# Interface mutations in a nanobody against a HEPN domain protein

A phenylalanine on one helix is the only aromatic residue in the site considered here, on a HEPN domain-containing protein from Bacteroidota. Aspartates follow it along the helix, and a second helix and the adjoining loop contribute a mixture of polar and aliphatic side chains.

The target sequence is MKERAYAFFNEAIKKVNEANEELCRPEEDVVTYSVCKNAQFAIENYLKGFLLNNGKDPSNFNTIDSLYKECKAINAKFKDIDLSDFSCKSHQIDSRYCNEVTKVSNCFDIADNLDTFFRREKIIS

The binder is a nanobody (VHH) with the starting sequence QLQLVESGGGLVQAGGSMRLSCAASRNIFVHEVGWHRQAPGKQRELVAKIYFKSTDYADSVKGRFTISRDNTKNTVYLQMNSLKVEDTAVYYCAADNVRRGEEYWGQGTQVTVSS

Predicted structure:
């Protein structure tokens, strides 16, 4: 159980680090779709790992919104994680939608805030 | 290598205003950027920092100083209002990529507030 939840957390950490590295490149070289995709995968994996770590089957929740609602039901402190700027409507990443560095930087910021929250709450090390 | 160049310092009368700029040689999208200052004979202290939407200020400057970022120009600003003689210092810009543990510093700009 704990080791399987950590597989999700490790994948999430890998993806948020990849998004960070992409955003460190010269602006004209940044593949914005990659940042958007990696941030979404990080968020999904953080939330799935949290659900599994709390005895919930993450396969029952198919969207970031559904994952977030269930995580918040388990731990109300999730209300402090602002997903309002996450532009992944219906949890789809669209190249037309993820074509601006500012928008994809906001997606990264959400994933980064979730990582910080998980570390602050001792969910991950 | 990320290079930071501060500008906008100089002499100003107490009660006046001044804006400092910190220009980066590359994008700073994911960097925490801060202004620090060091008065003669004192330790360097954090004045203000910005990371995405989050800002934080030293108590001594709250309500008087505002940090902001323009990512299209790779520049961070420090707007300093209601300046006091005690604000006299060399002001340094620092940028930190928290995930990589890499910190970069500018060479500083002198701010002198005369009474």
């Amino acid at each position: 159980m704990k080791e399987r939840a950590y597989a999700f957390f490790n994948e999430a950490i890998k993806k948020v680090n990849e998004a960070n590295e992409e955003l460190c490149r010269p602006e004209e070289d940044v593949v914005t779709y990659s940042v958007c995709k990696n941030a979404q995968f990080a968020i999904e994996n953080y939330l799935k790992g949290f659900l599994l770590n709390n005895g919930k089957d993450p396969s029952n929740f198919n969207t970031i919104d559904s994952l977030y609602k269930e995580c918040k039901a388990i731990n109300a402190k999730f209300k402090d994680i602002d997903l309002s700027d996450f532009s992944c409507k219906s949890h789809q990443i669209d190249s037309r939608y993820c074509n601006e560095v500012t928008k994809v930087s906001n997606c990264f910021d959400i994933a980064d805030n979730l990582d910080t929250f998980f570390r602050r709450e001792k969910i991950i090390s | 290598q990320l290079q930071l160049v501060e500008s906008g310092g100089g002499l100003v009368q107490a009660g006046g205003s001044m804006r400092l700029s910190c220009a980066a040689s590359r994008n700073i999208f994911v960097h925490e950027v801060g202004w620090h200052r060091q008065a003669p004979g004192k330790q360097r202290e954090l004045v203000a920092k910005i990371y995405f939407k989050s800002t934080d200020y030293a108590d001594s400057v709250k309500g008087r100083f505002t940090i902001s970022r323009d990512n299209t120009k790779n520049t961070v600003y420090l707007q300093m209002n209601s300046l006091k003689v005690e604000d006299t210092a060399v002001y340094y810009c620092a940028a930190d990529n928290v995930r990589r543990g890499e910190e970069y510093w500018g060479q500083g700009t002198q701010v002198t507030v005369s009474s």

All structures and all changes in binding described here come from computation, not from experiment. Residues are numbered sequentially along each chain, without an antibody numbering scheme. Each variant is made from the running best and compared with it, beginning with the starting design, which cannot be placed on the target with confidence.

## S54R

The binder's S54 lies in CDR2, and the uncertain starting pose leaves its contacts unknown. With arginine there, the modelled interaction gets stronger, and S54R is carried forward. R54 forms a salt bridge with target D109 and a hydrogen bond to N113. A long, positive side chain probably helps to locate the loop on this acidic helix.

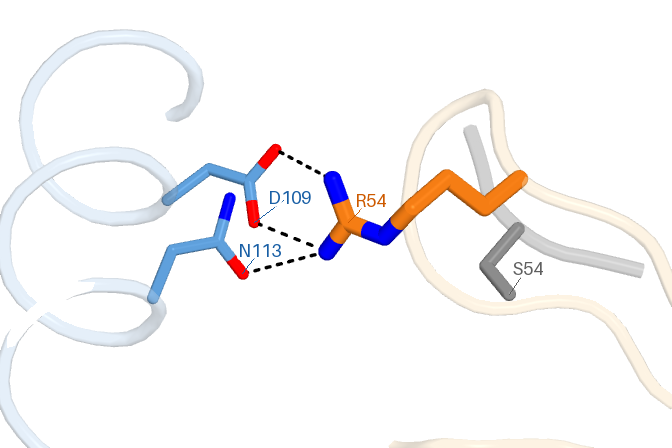
S54R is shown near target D109 and N113, with the old side chain in gray, the new one in orange and target residues in blue. Here and below, any dashes link polar atoms that lie close in one sampled model; only those that persist from model to model count as bonds in the text.

## F52L

F52, also in CDR2, rests against target S105, F108 and D109. Replacing it with leucine has a neutral predicted effect, and the running best keeps F52. The leucine touches target F108, D109 and D112, which suggests that a smaller hydrophobic group can do much the same job as the ring.

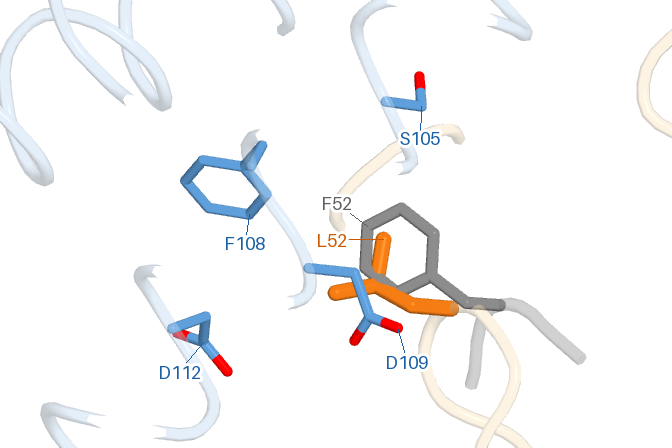
F52L is shown with target S105, F108, D109 and D112.

## F29V

In CDR1, valine replaces F29, which lies against target L23, E27 and V101. The variant is about level by the score and is not kept. Valine only grazes target L23, V101 and S105, while binder V30 and Y51 lose their packing against target N20 and D112, respectively. The contacts do not explain why these losses cost so little.

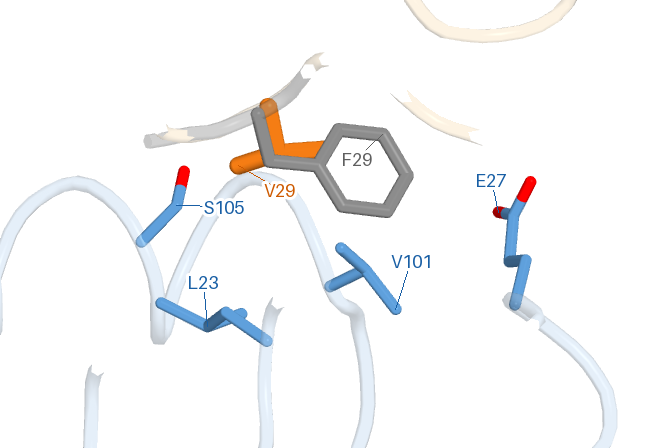
F29V is shown with target L23, E27, V101 and S105.

## V30S

The binder's V30, a CDR1 residue in contact with target N20, L23 and F108, becomes serine. The modelled interaction gets weaker, so valine stays. The variant has no reliable pose, but a small hydroxyl group is plausibly a poor partner for the target's leucine and phenylalanine.

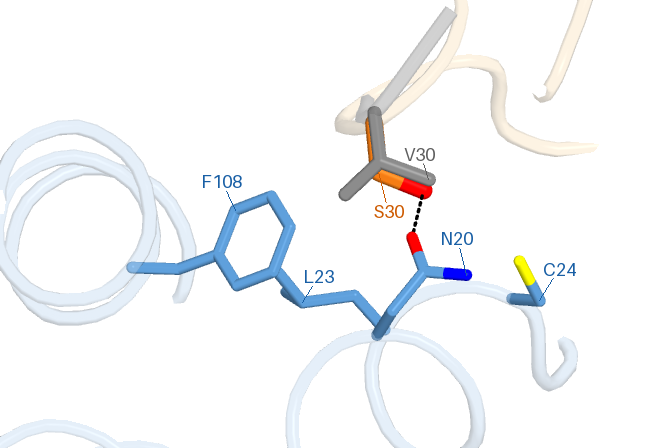
Binder mutation V30S is shown with target N20, L23, C24 and F108.

## N27Y

Tyrosine replaces N27 of CDR1, which hydrogen-bonds to the backbone of target R25. The predicted effect is large and positive, and N27Y joins S54R in the running best. Y27 lies against target L23, E27, V30 and V101, so the gain probably comes from covering a largely nonpolar patch with a broad ring. Its neighbours adjust too: binder R26 gains packing against target R25 and P26, F29 exchanges target E27 for S105, and F52 loses touch with S105.

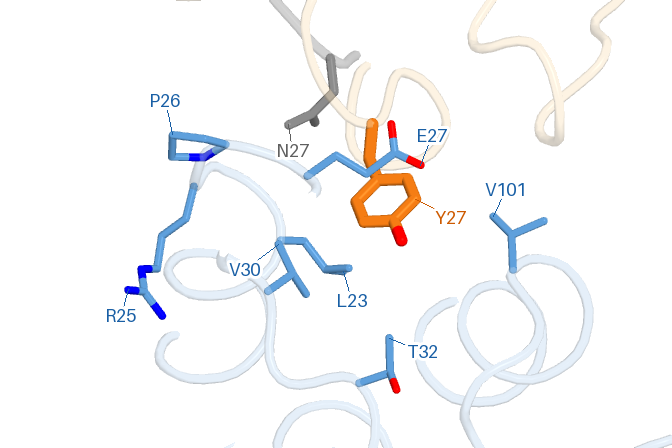
N27Y is shown among target residues including L23, R25, E27, V30 and V101.

## N97S

N97 in CDR3 makes a hydrogen bond to target N20. When it is shortened to serine, the variant is far inferior by the score and is set aside. Serine only brushes target C24, and the pose shifts. Binder R26 loses its contacts with the target's C24 backbone and R25, and F29 leaves target L23. The asparagine's hydrogen bond may therefore help to hold the whole binder in register.

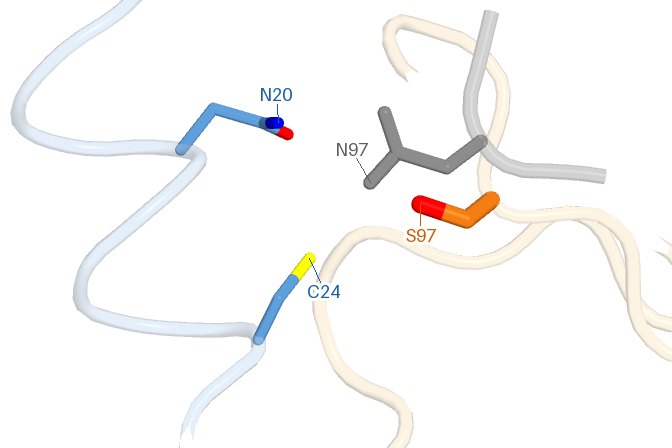
N97S is shown with target N20 and C24.

## N97L

The same asparagine, the partner of target N20, changes to leucine, which is similar in size but nonpolar. The modelled interaction gets much weaker, and N97 is retained. Leucine rests on target C24 but cannot supply the hydrogen bond. Binder R99 comes close to the like-charged target R119, and binder R26, F29 and Y51 each lose some packing. Together with N97S, this points to a need for the amide's combination of reach and polarity.

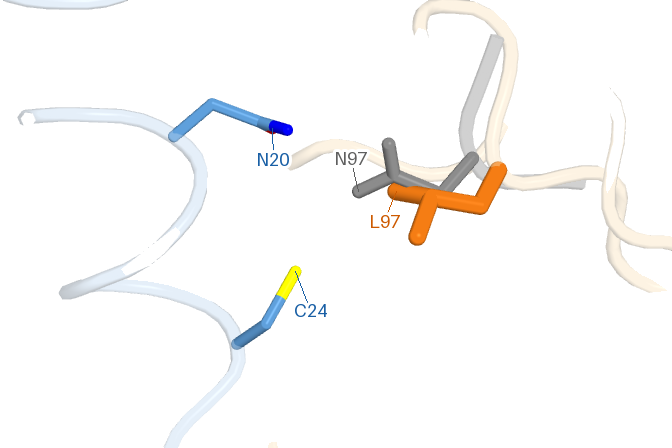
N97L is shown with target N20 and C24.

## Y27I

Isoleucine replaces binder Y27, which covers target L23, E27, V30 and V101. The predicted effect is strongly negative, and tyrosine stays. The binder can no longer be placed with confidence. Hydrophobicity alone seems insufficient here, perhaps because a short, branched side chain cannot span the surface that a ring does.

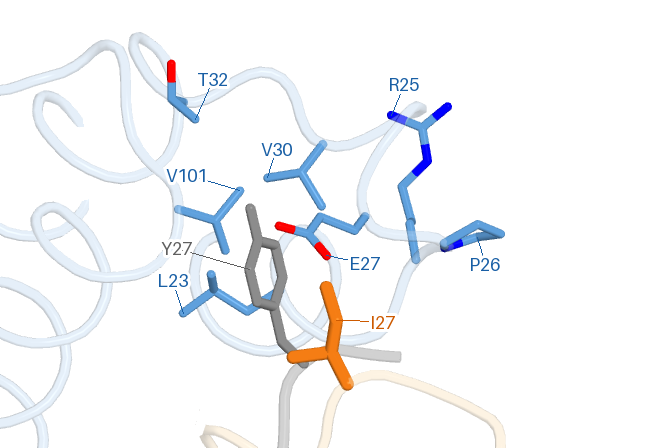
Y27I is shown among target residues including L23, E27, V30 and V101.

## V30N and F52D

This variant puts asparagine at binder V30, which touches target N20, L23 and F108, and aspartate at F52, which touches target F108 and D109. It is far inferior by the score and is dropped. No dependable pose emerges. Both mutations remove nonpolar partners of target F108, and D52 may also be repelled by target D109, but their contributions cannot be separated.

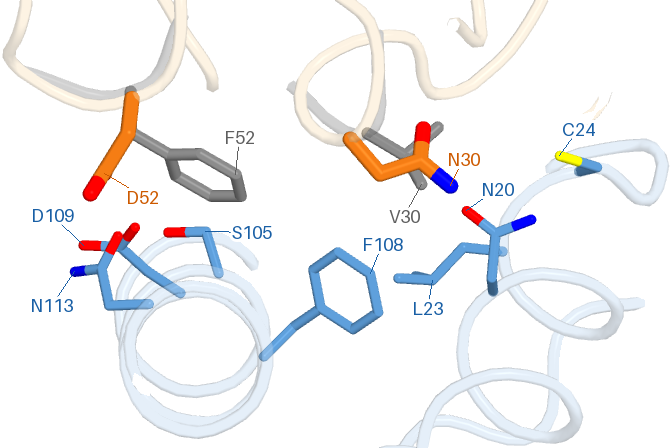
V30N and F52D, laid onto the earlier design's pose, are shown near target N20, L23, F108 and D109.

## R26M and Y27I

In CDR1, R26 bonds to the backbone of target C24 and leans on R25 and P26, while Y27 covers target L23, E27, V30 and V101. With methionine and isoleucine in their places, the modelled interaction gets much weaker, and neither is kept. The pose is uncertain. Since Y27I alone causes a large loss, the pair says little about R26M.

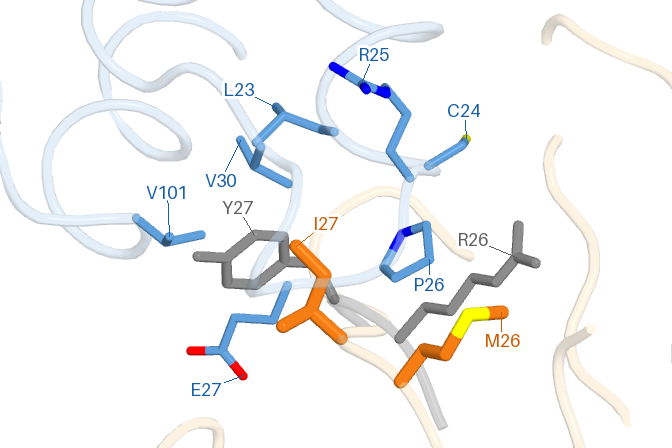
R26M and Y27I are shown with target L23 through E27, V30 and V101.

## Y27N and F29L

Binder Y27 reverts to asparagine over the same patch, and F29, now touching target L23, V101 and S105, becomes leucine. The predicted effect is large and negative, leaving the running best unchanged. N27 bonds to the backbone of target L23 and R25, and L29 reaches only V101. Binder R26 loses its hold on target C24, R25 and P26, although F52 regains target S105. Given the earlier gain from N27Y, the missing tyrosine is the likelier cause, though F29L is not tested alone.

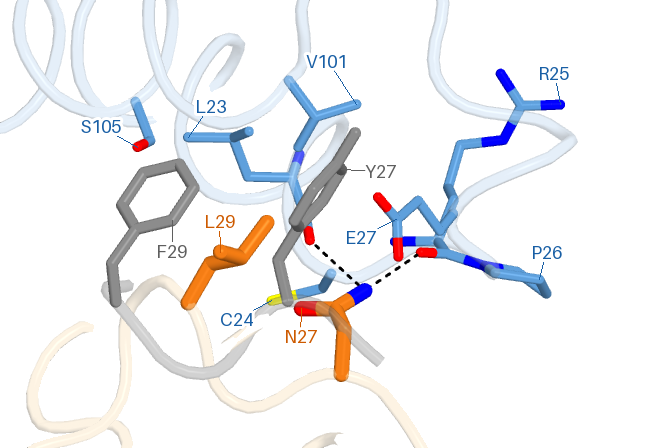
Y27N and F29L are shown among target residues including L23, R25, V101 and S105.

## Y51T

Y51 in CDR2 both lies against target D112 and hydrogen-bonds to it. Threonine at this position is far inferior by the score and is not adopted. It makes no consistent contact with the target. Although it also has a hydroxyl group, it is presumably too short to bring that group to the carboxylate.

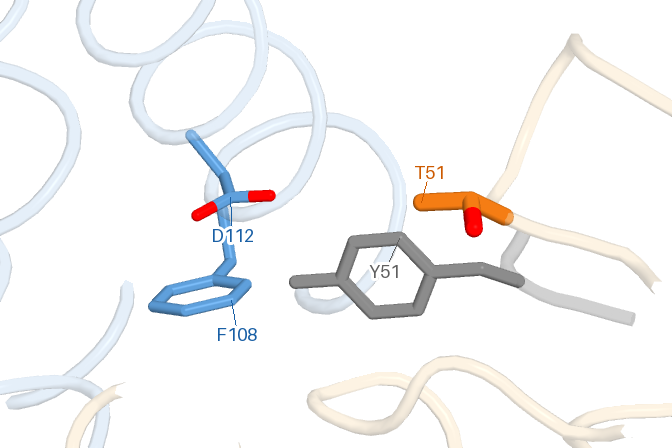
Y51T is shown with target F108 and D112.

## Y51R

Arginine now replaces Y51, the binder's hydrogen-bond donor to target D112. The modelled interaction gets weaker, and tyrosine remains. R51 forms a salt bridge with D112, and binder F52 also comes against that aspartate. Reaching D112 may be why arginine costs less than threonine, yet its charge apparently does not make up for the fit of the rigid ring.

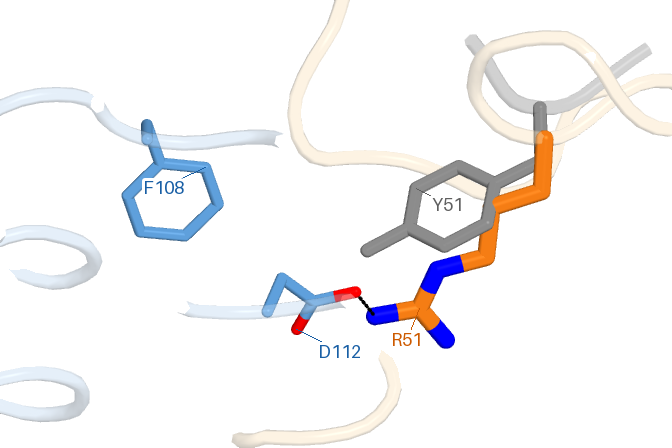
Y51R is shown with target F108 and D112.

## R99L

Leucine replaces R99 of CDR3, which lies along target V16 and N20, hydrogen-bonds to N17 and forms salt bridges with D112 and D115. The predicted effect is strongly negative, so R99 stays. The binder adopts a different pose, in which leucine has no lasting contact with the target. Arginine probably anchors CDR3 by linking the two helices, a role that needs both its length and its charged tip.

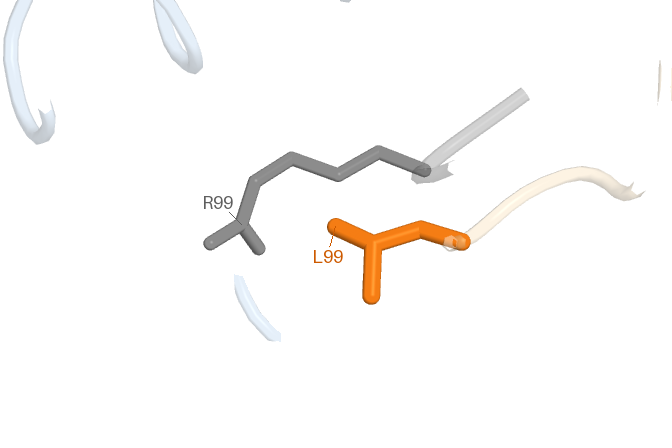
R99L is shown with the old binder laid onto the new pose, and no target residue is near enough to be drawn.

## Y27S and R54K

Serine replaces binder Y27 over target L23, E27, V30 and V101, and lysine replaces R54, which in the running best hydrogen-bonds to target N113. By the score the pair is far inferior, and it is discarded. Its placement is too uncertain to assign contacts. Losing the ring could account for the result, while the effect of R54K, which preserves the charge, remains unresolved.

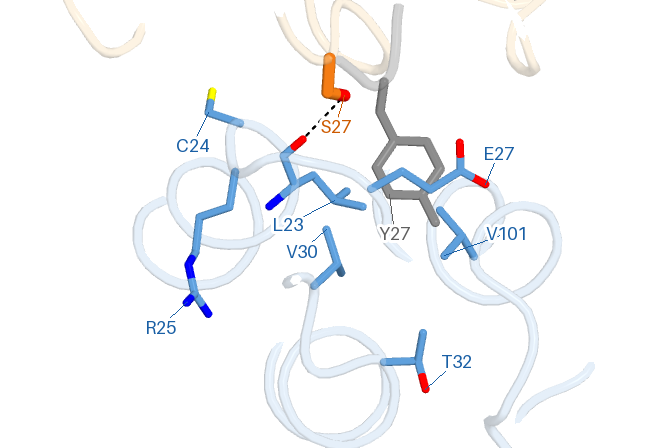
Y27S is shown among target residues including L23, E27, V30 and V101.

## Y27F

This mutation removes only the hydroxyl of binder Y27, whose side chain meets target L23, E27, V30 and V101. The modelled interaction gets weaker, and Y27 is retained. Phenylalanine keeps target E27, V30 and V101 but loses L23. The loss is milder than with isoleucine, suggesting that the ring supplies much of the benefit. The hydroxyl appears to add to it, although no hydrogen bond is seen to explain this.

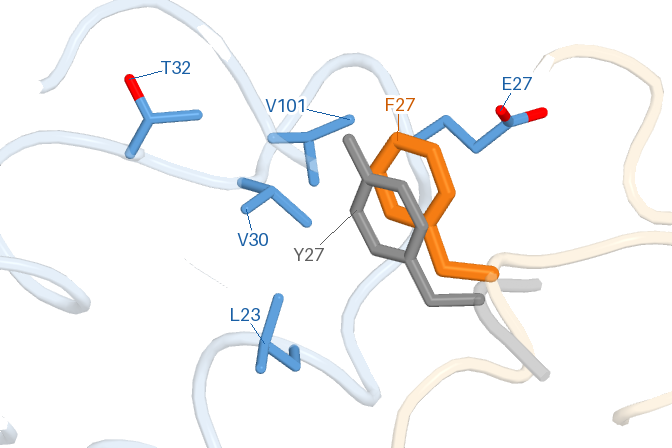
Y27F is shown with target L23, E27, V30, T32 and V101.

## N97Y and R100Q

In CDR3, tyrosine replaces N97, the partner of target N20, and glutamine replaces R100, which touches target E21 and C24 and forms a salt bridge with E21. The predicted effect is large and negative, and neither mutation is carried forward. The variant lacks a trustworthy pose. A lost hydrogen bond, crowding by the ring and a lost charge pair could each contribute.

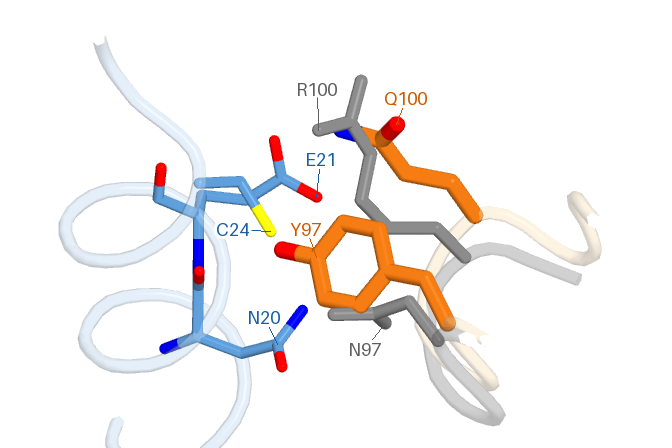
N97Y and R100Q, laid onto the earlier design's pose, are shown with target N20, E21 and C24.

## Y27N and Y51K

Binder Y27, on the patch around target V101, becomes asparagine, and Y51, bonded to target D112, becomes lysine. The variant is inferior by the score, so both tyrosines stay. N27 bonds to the backbone of target R25, and K51 forms a salt bridge with target D112. Binder R26 loses packing against target R25 and P26, F29 leaves target L23, and F52 gains target S105. Polar contacts seem not to replace the rings fully, but it is unclear why this pair costs less than Y27N with F29L.

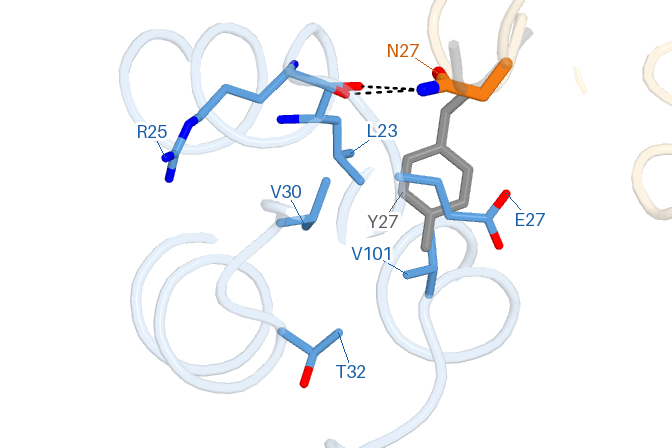
Y27N is shown among target residues including L23, R25, E27, V30 and V101.

## F29L and V98S

Leucine replaces binder F29, which touches target L23, V101 and S105, and serine replaces V98, a CDR3 residue with no persistent target contact. The modelled interaction gets stronger, and both mutations enter the running best. L29 rests against target V101 and S105, while S98 likewise finds no steady partner. Binder F52 regains target S105, but R26 and Y51 lose their packing against target R25 and D112, and R54 loses its bond to target N113. These contacts do not explain the gain, and neither mutation can be credited alone.

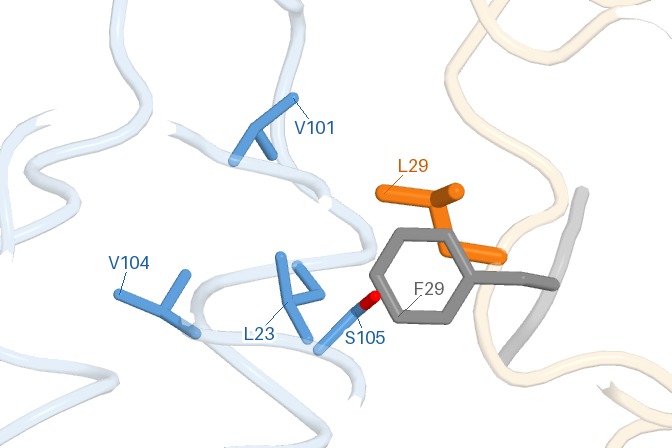
F29L is shown with target L23, V101, V104 and S105.

## The design with N27Y, F29L, S54R and V98S

The best design overall carries these four mutations and has the sequence QLQLVESGGGLVQAGGSMRLSCAASRYILVHEVGWHRQAPGKQRELVAKIYFKRTDYADSVKGRFTISRDNTKNTVYLQMNSLKVEDTAVYYCAADNSRRGEEYWGQGTQVTVSS

It is far superior to the starting design by the score, and its predicted interface is moderately confident. CDR1 covers the target surface around L23 and V101, CDR2 follows the helix bearing F108, and CDR3 links that helix to the one bearing N20. Among positions never varied, binder K53 forms a salt bridge with target D85, and framework residue N74 hydrogen-bonds to target E27.

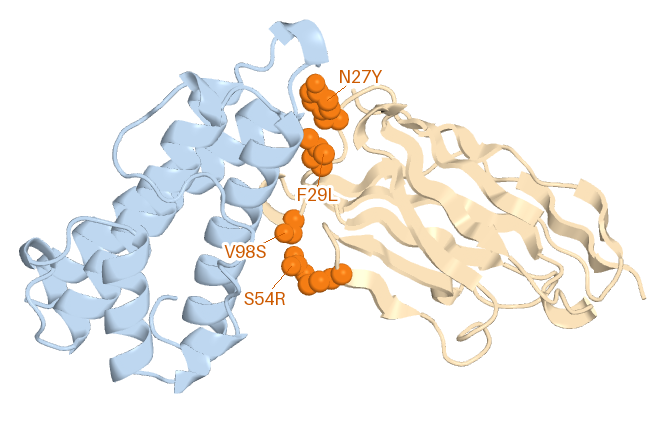
The whole final complex is shown with the target in pale blue, the binder in pale orange and the side chains that differ from the start as orange spheres.

## What the predictions favor at this site

On the nonpolar part of the site, the predictions favor tyrosine at binder position 27, against target E27, V30 and V101. Phenylalanine is a poorer substitute, and isoleucine and asparagine are much poorer. Target F108 is best served by hydrophobic partners, with valine at binder position 30 and phenylalanine or leucine at 52. Binder position 29 is more tolerant and can take a smaller aliphatic residue.

On the polar part, they favor side chains that reach the target's acids and amides. These are arginine at binder position 99 for target N17, D112 and D115, asparagine at 97 for target N20, tyrosine at 51 for target D112, and arginine at 54 for target D109. Binder R100 pairs with target E21, although its contribution is never isolated.

The changes to avoid are removing the ring at binder position 27, placing small polar or acidic residues against target F108, and replacing binder Y51, N97 or R99. Positive charge suits this acidic surface only in particular places, since at binder position 51 a hydrogen-bonded tyrosine is predicted to bind better than a salt-bridged arginine.